Mutating a nanobody against a Clostridium perfringens DUF2442 protein

The target is a DUF2442 domain-containing protein from Clostridium perfringens, possibly just one domain of it.

Target sequence: MSHIFLGVAPLDGYLLKFYLNSGGFALLDMKPFLEQGDFIILKDLKLFKTVKLDELQGIEWDSVNLSLSRDTIIANMY

Starting nanobody (numbered sequentially, not by an antibody scheme): QVQLQESGGGLVQAGGSLRLSCAASGSGLTIKVMGWYRQAPGKLRELVAAIYDNDTPYYADSVKGRFTISRDNAKNTVYLQMNSLKAEDTAVYYCNARAGYGDVWLKYWGQGTQVTVSS

The two are predicted to dock like this:
Amino acid sequence: MSHIFLGVAPLDGYLLKFYLNSGGFALLDMKPFLEQGDFIILKDLKLFKTVKLDELQGIEWDSVNLSLSRDTIIANMY
Amino acid sequence: QVQLQESGGGLVQAGGSLRLSCAASGSGLTIKVMGWYRQAPGKLRELVAAIYDNDTPYYADSVKGRFTISRDNAKNTVYLQMNSLKAEDTAVYYCNARAGYGDVWLKYWGQGTQVTVSS
């Protein structure tokens, strides 16, 4: 893997900040995903902020059984 | 919606083997990942093994070399072969599937099957 995520932090405006093993970071704009399927419930900031890395280098909101894969994060992060 | 049914749990002596099965049923979703989590009393549920729809496996370090995950796509079934079992493998094992429409995924859980490893 060219990018190993060490952590994820929610930022204002439905952004996620990913801490990289390289020492930098990447950003993911979650707004496009919040219009898809069951992800609409993450517009609730209390739920959105519960995001964590999962064991497959993706992210999850475990209390509501939602996940986003590593491949999707890599393809959309900047 | 996806329903998951585990089978194959039970009581086994340390050093022994068990094979878990999980059959997925339902329609309208593409299963991307299937796998097994386990939860021992008083502990958090942890990922044990997973397999992607391209047959790429993942194993937790604690089970590498002892457990093998495989799948039968025609049956929508995942298997966990557990060899060289240890007392610390005692847990409820939950089948998990991640399925979705494109980029956003839902996680589905089975009811769990007990694995007990006696010394």

All structures and outcomes here come from computer prediction, and none was measured in an assay.

Mutant 1. Y58->L improved the modelled interface. In the binder's CDR2, Y58 had rested against target L56, whereas the smaller leucine only grazed E55 and L56. The binder's framework residue L47 also lost its contact with L56, so the contacts do not explain the gain. This mutant became the template, the best design so far and the base for further mutations.

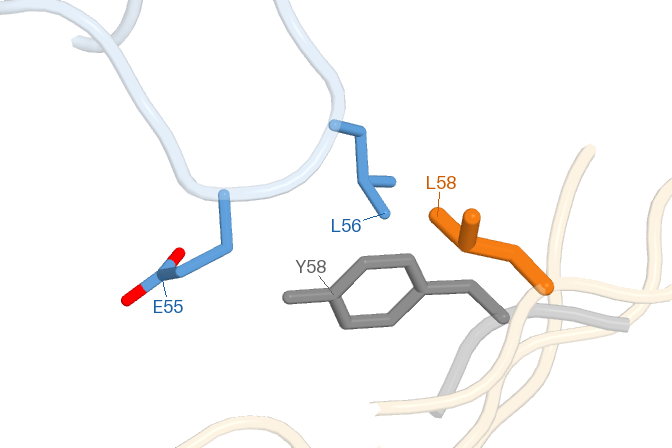
Y58->L beside target E55 and L56, with the old side chain in gray, the new one in orange and target residues in blue. Each close-up shows one of several predicted models, with close polar atoms joined by dashes; the description keeps to bonds found in a majority of the models.

Mutant 2. Y52->S + V104->L + L106->A + K107->M gave a much poorer predicted binder. Most of the change fell in CDR3. Alanine at 106 gave up the leucine's contacts with target D38 and L66, and methionine at 107 kept a backbone hydrogen bond to target N65 but could not form the lysine's salt bridges to E60 and D62. Binder L104 retained the valine's partners, while S52 lost a faint contact with target L56. No single mutation can be blamed.

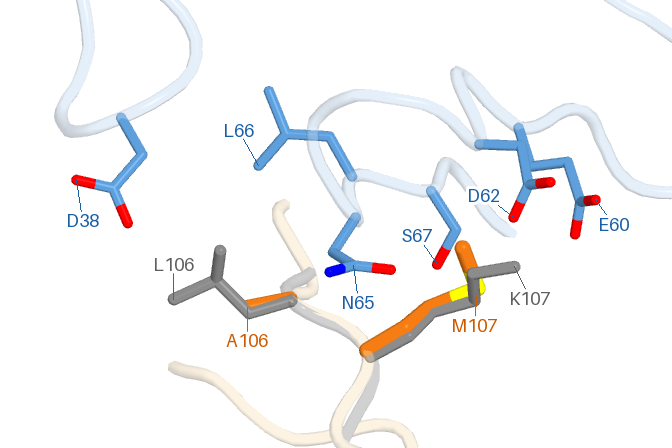
K107->M and L106->A with target D38, E60, D62, N65, L66 and S67.

Mutant 3. D103->E left the modelled interface about the same, and the template stayed. The CDR3 aspartate had lain against target F33 and T72 and hydrogen-bonded to T72. Glutamate, one carbon longer, kept both neighbours but lost the hydrogen bond, which suggests that this bond was dispensable.

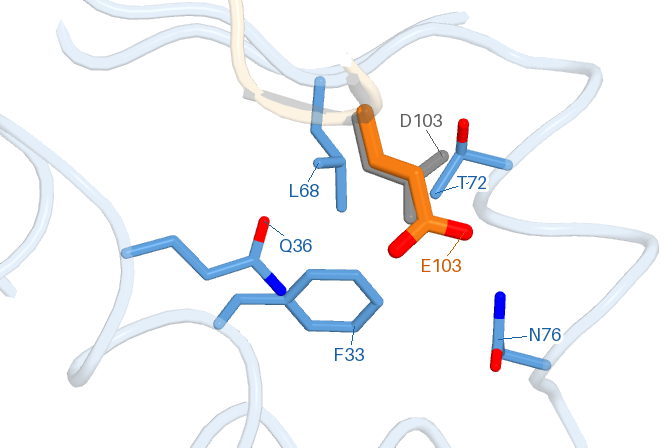
D103->E among target F33, Q36, L68, T72 and N76.

Mutant 4. L58->F + D103->N + L106->D + K107->E was predicted to destabilize the complex severely. The binder could not be placed reliably, so its new contacts are unknown. In the template, L106 had sat against target D38, and K107 had paired with target E60 and D62. Putting acids at both positions plausibly caused repulsion, though neither mutation was tested alone.

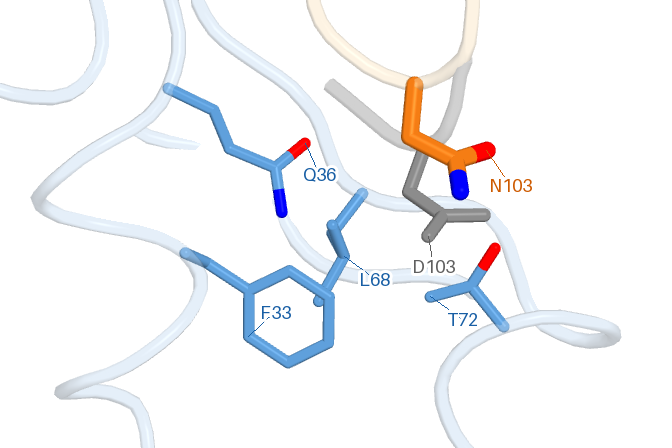
D103->N, laid onto the template's pose, near target F33, Q36, L68 and T72.

Mutant 5. With V104->G, the modelled interface deteriorated sharply. This CDR3 valine had nestled against target F33, Q36 and F39. Glycine, which has no side chain, only brushed F39, S67 and L68, and binder D103 lost its hydrogen bond to target T72. A new backbone hydrogen bond between binder W105 and target S67 did not compensate. The valine's nonpolar bulk probably mattered for covering the two aromatic rings.

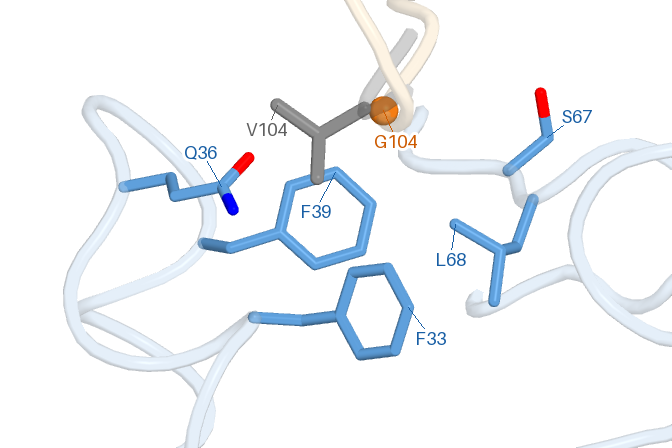
V104->G with target F33, Q36, F39, S67 and L68.

Mutant 6. V104->S was expected to be a far weaker binder. Serine still reached target F39 but no longer met F33 or Q36, and binder L106 came away from target L66. Gains elsewhere, including a contact between binder Y37 and target E55, did not rescue it. A small polar side chain appeared to be a poor substitute for valine on this largely hydrophobic patch.

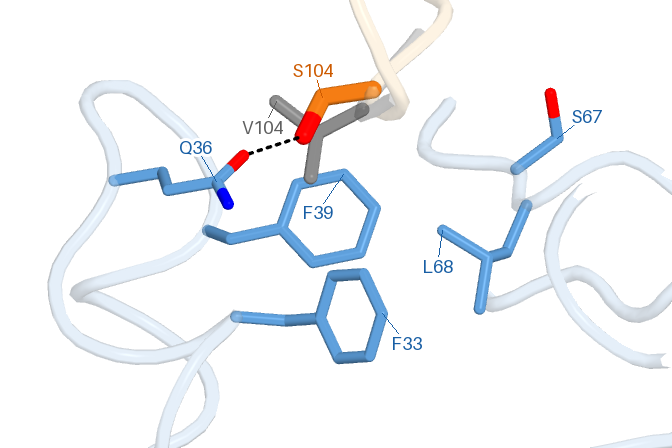
V104->S with target F33, Q36, F39, S67 and L68.

Mutant 7. D103->E + W105->F + L106->E + K107->R made a much poorer predicted binder. Binder R107 kept the salt bridges to target E60 and D62 and added hydrogen bonds, and E103 stayed against target F33 and T72. However, F105 lost the tryptophan's contact with target S69, and E106 brought a negative charge close to target D38. That repulsion is a likely contributor, although the combination did not isolate it.

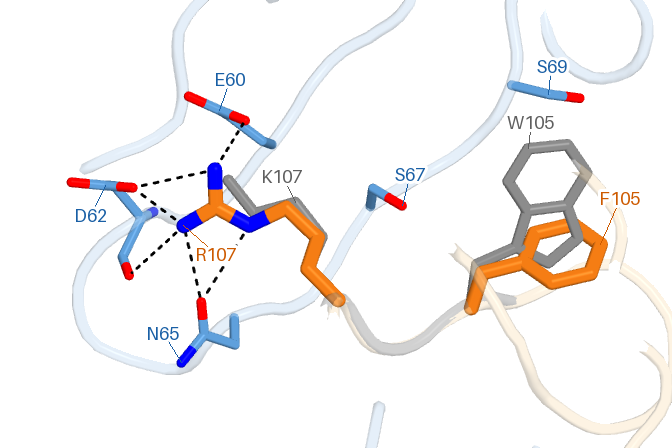
K107->R and W105->F with target E60, D62, N65, S67 and S69.

Mutant 8. V104->E was predicted to destabilize the complex greatly. Glutamate touched target F39 and hydrogen-bonded to the backbone of D38, but it lost the valine's contacts with F33 and Q36. Its carboxylate also lay near that of D38, so the mutation probably paid twice, through lost nonpolar contact and through like charges meeting.

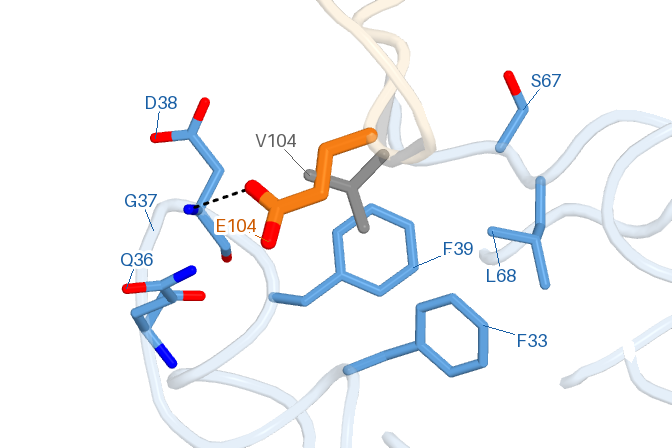
V104->E with target F33, Q36, G37, D38, F39, S67 and L68.

Mutant 9. L106->G produced a far poorer predicted binder. The leucine had leaned on target D38 and L66, and without it no dependable binding pose emerged. Glycine both removes a side chain and loosens the backbone. Either could matter here, since the flanking binder residues 105 and 107 had formed backbone hydrogen bonds with target S67 and N65.

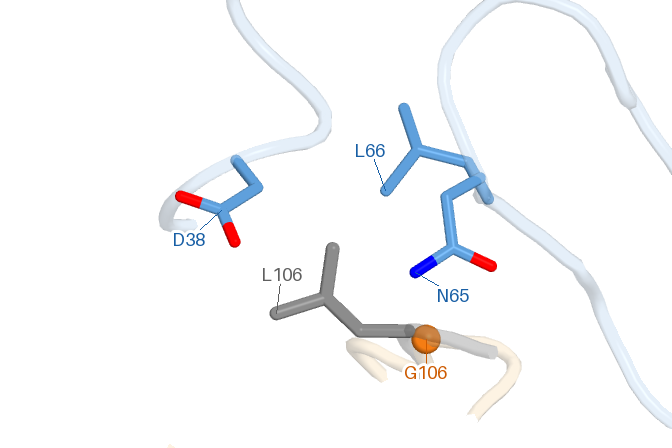
L106->G near target D38, N65 and L66.

Mutant 10. L106->K was predicted to stabilize the complex. Where leucine had offered only nonpolar contact to target D38 and L66, lysine formed a salt bridge with D38. A long side chain with a positive tip seemed to suit this acidic neighbour better, consistent with the poor showing of the combinations that placed an acid here. The mutant became the new template.

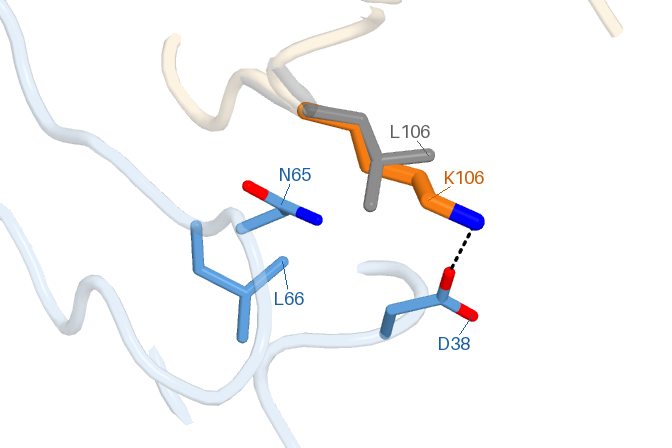
L106->K near target D38, N65 and L66.

Mutant 11. D103->L was expected to be a weaker binder. Leucine stayed against target F33 and T72 but could not hydrogen-bond to T72. Glutamate had lost that bond without harm, so the cause probably lay elsewhere. Next door, binder V104 lost touch with target F33 and Q36, suggesting that the leucine disturbed its neighbour's fit. Binder R45 also lost a salt bridge to target D62, while binder R98 gained one to E55.

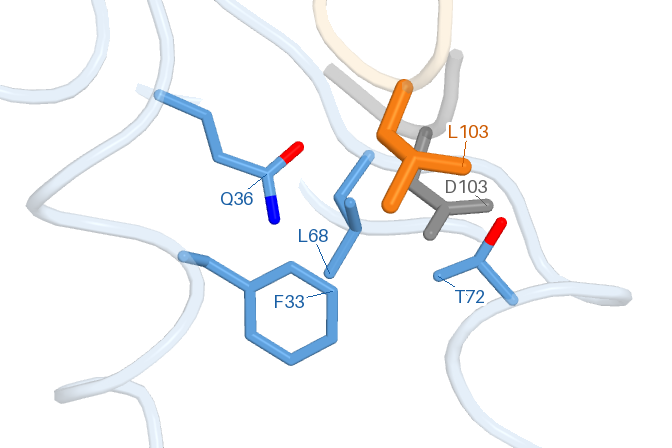
D103->L with target F33, Q36, L68 and T72.

Mutant 12. After V33->F + R98->Y + V104->Q + K107->L, the modelled interface deteriorated drastically. The prediction settled on no trustworthy arrangement, leaving only the old contacts to go on. Binder R98 in CDR3 had formed a salt bridge with target D54 and, like V33 in CDR1, had touched target L56. The mutant also replaced the valine on the aromatic patch and the lysine facing target E60 and D62, so several footholds changed at once.

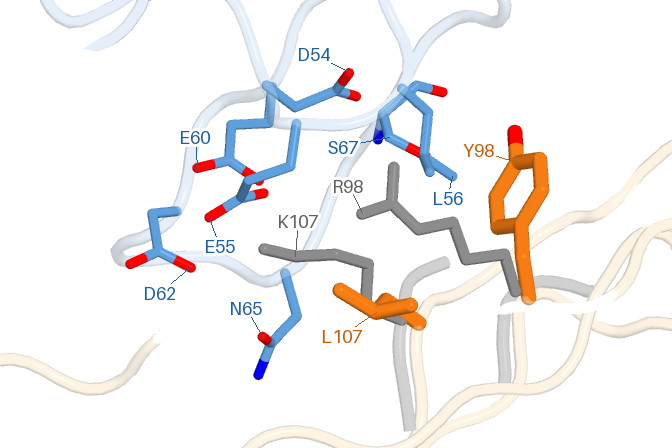
R98->Y and K107->L, laid onto the template's pose, with target D54, E55, L56, E60, D62, N65 and S67.

Mutant 13. L58->F made no appreciable difference to predicted binding. Phenylalanine lay against target L56, which leucine had only skimmed, and binder A50 gained a contact there too. Meanwhile, binder R98 lost its contact with L56 and binder Y37 its hydrogen bond to target E55. These changes may have cancelled out, and the template was kept.

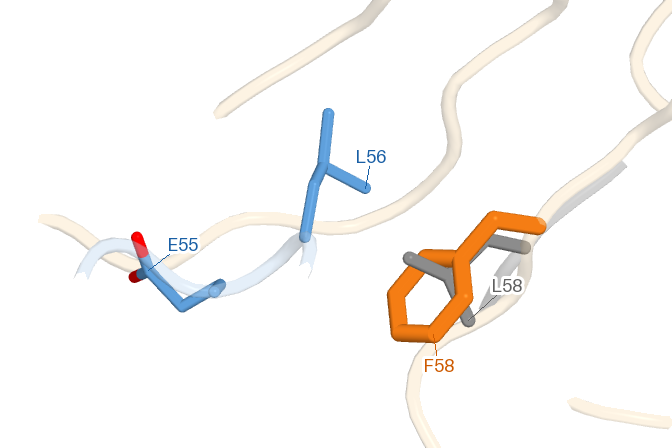
L58->F beside target E55 and L56.

Mutant 14. L58->Y was neither a better nor a poorer predicted binder, so the template again stayed. Restoring the original tyrosine brought back firm contact with target L56, while the hydrogen bond from binder Y37 to target E55 disappeared. The advantage of leucine in mutant 1 thus did not recur with K106 present, suggesting that any preference at position 58 depended on context.

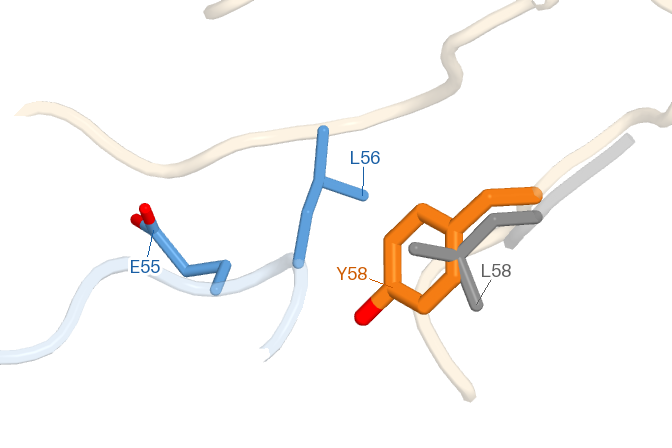
L58->Y beside target E55 and L56.

Mutant 15. R98->S + D103->R + W105->L + K106->R was expected to be a much weaker binder. Its pose was too uncertain to read contacts from. Serine could not have kept the salt bridge from binder R98 to target D54, arginine reversed the charge beside target F33 and T72, and leucine replaced the ring that had touched target S69. Position 106 stayed positive, but the share of each mutation in the loss is unknown.

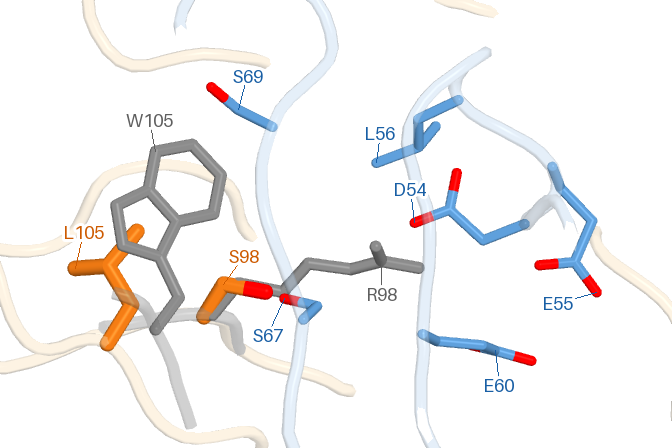
W105->L and R98->S, laid onto the template's pose, with target D54, E55, L56, E60, S67 and S69.

Mutant 16. Y52->K left the predicted stability of the complex essentially unchanged and was not carried forward. The CDR2 tyrosine had made only glancing contact with target L56, whereas lysine formed a salt bridge with target D71. An added charge pair need not help, perhaps because it barely repays the cost of displacing water from both groups.

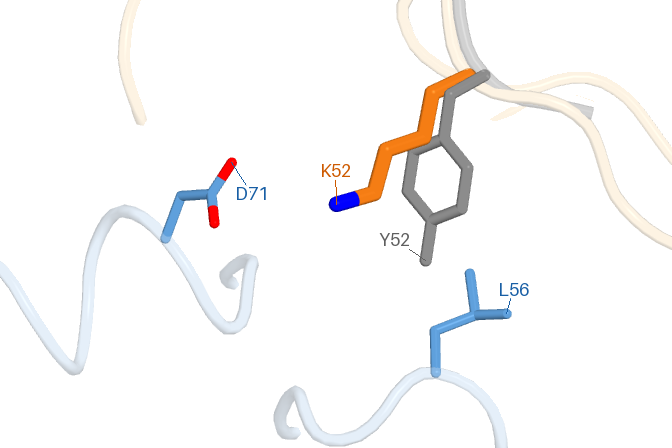
Y52->K with target L56 and D71.

Mutant 17. With V104->Q, the modelled interface deteriorated. Glutamine touched target G37 and F39 and hydrogen-bonded to the backbone at Q36 and D38, but it lost F33. Further along the loop, binder K107 lost its backbone hydrogen bond to target N65. The setback was milder than with glycine, serine or glutamate on the earlier template, perhaps because glutamine supplied bulk without charge. Still, every single replacement of this valine lost contact with F33 and fared worse.

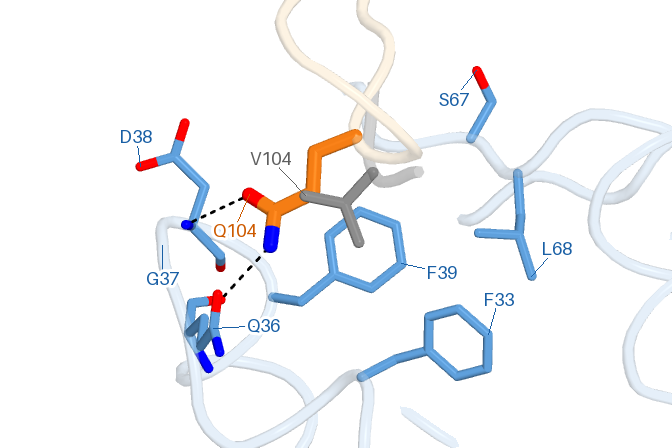
V104->Q with target F33, Q36, G37, D38, F39, S67 and L68.

Mutant 18. Y52->K + L58->F + R98->Q + K106->R was predicted to destabilize the complex heavily. Binder K52 and F58 made the same contacts as in their neutral single mutants, and R106 preserved the salt bridge to target D38. Binder Q98 hydrogen-bonded to target S67 but gave up the arginine's salt bridge to D54 and its contact with L56. That makes R98->Q the leading suspect, though an effect of R106 or of the combination cannot be excluded.

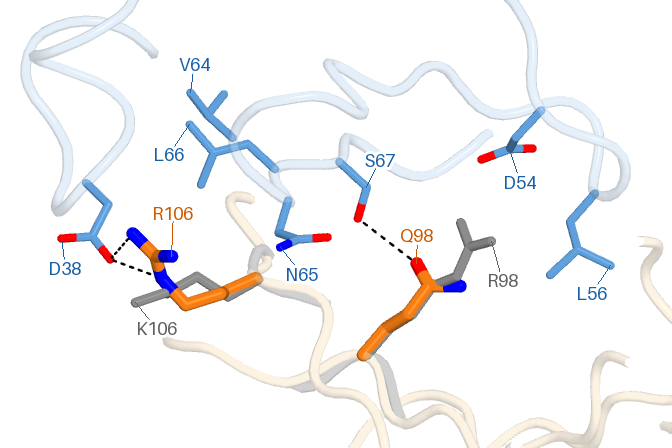
R98->Q and K106->R with target D38, D54, L56, V64, N65, L66 and S67.

Mutant 19. L58->Y + Y101->D + W105->E + K107->Q gave a better predicted binder. Binder E105 lost the tryptophan's contact with target S69, but kept the backbone pairing with S67 and added another hydrogen bond to it. Binder Q107 traded the salt bridges to target E60 and D62 for a hydrogen bond to E60, while holding its backbone bond to N65 and touching S67. Binder Y58 and A50 met target L56, and D101, like the tyrosine before it, had no consistent partner. Elsewhere, binder D103 lost its hydrogen bond to target T72, and R45 its salt bridge to D62. Closer polar pairing along the target's strand may have helped, but no one mutation can take the credit. All four were kept.

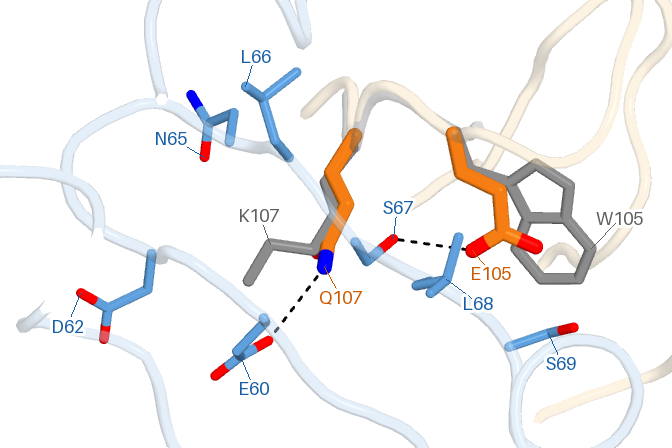
K107->Q and W105->E with target E60, D62, N65, L66, S67, L68 and S69.

Mutant 19 was the best design overall, a far better predicted binder than the starting nanobody, with a confidently modelled interface. Since position 58 had returned to tyrosine, it differed from the start by Y101->D + W105->E + L106->K + K107->Q.

Final sequence: QVQLQESGGGLVQAGGSLRLSCAASGSGLTIKVMGWYRQAPGKLRELVAAIYDNDTPYYADSVKGRFTISRDNAKNTVYLQMNSLKAEDTAVYYCNARAGDGDVEKQYWGQGTQVTVSS

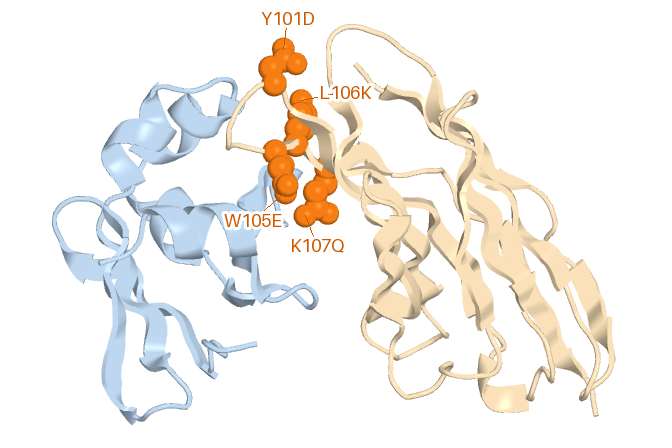
The whole final complex, with the target in pale blue, the binder in pale orange and the side chains that differ from the start as orange spheres.

The predictions favor a binder that relies on CDR3 for both nonpolar and charged contacts. At position 104 they favor valine, a compact hydrophobic side chain against target F33, Q36 and F39. At 106 they favor lysine, which paired with target D38 and in the final design also touched L66. Arginine at 98, paired with target D54, looks worth keeping, although it was only ever replaced alongside other mutations. Position 103 accepted either acid beside target F33 and T72.

Binder positions 105 and 107 held the target's strand through backbone hydrogen bonds to S67 and N65, supported by a bond from framework W109 to N65. Their side chains had some latitude: glutamate and glutamine served together in the best design, so neither the tryptophan nor the lysine was essential. Around target L56, the final design gathered L47, A50, Y52 and Y58, and position 58 tolerated leucine, phenylalanine or tyrosine.

The predictions argue against tiny or polar residues at binder position 104, glycine at 106 and leucine at 103. They also disfavor negative charge near target D38, directly at 104 and, on the evidence of combined mutations, at 106.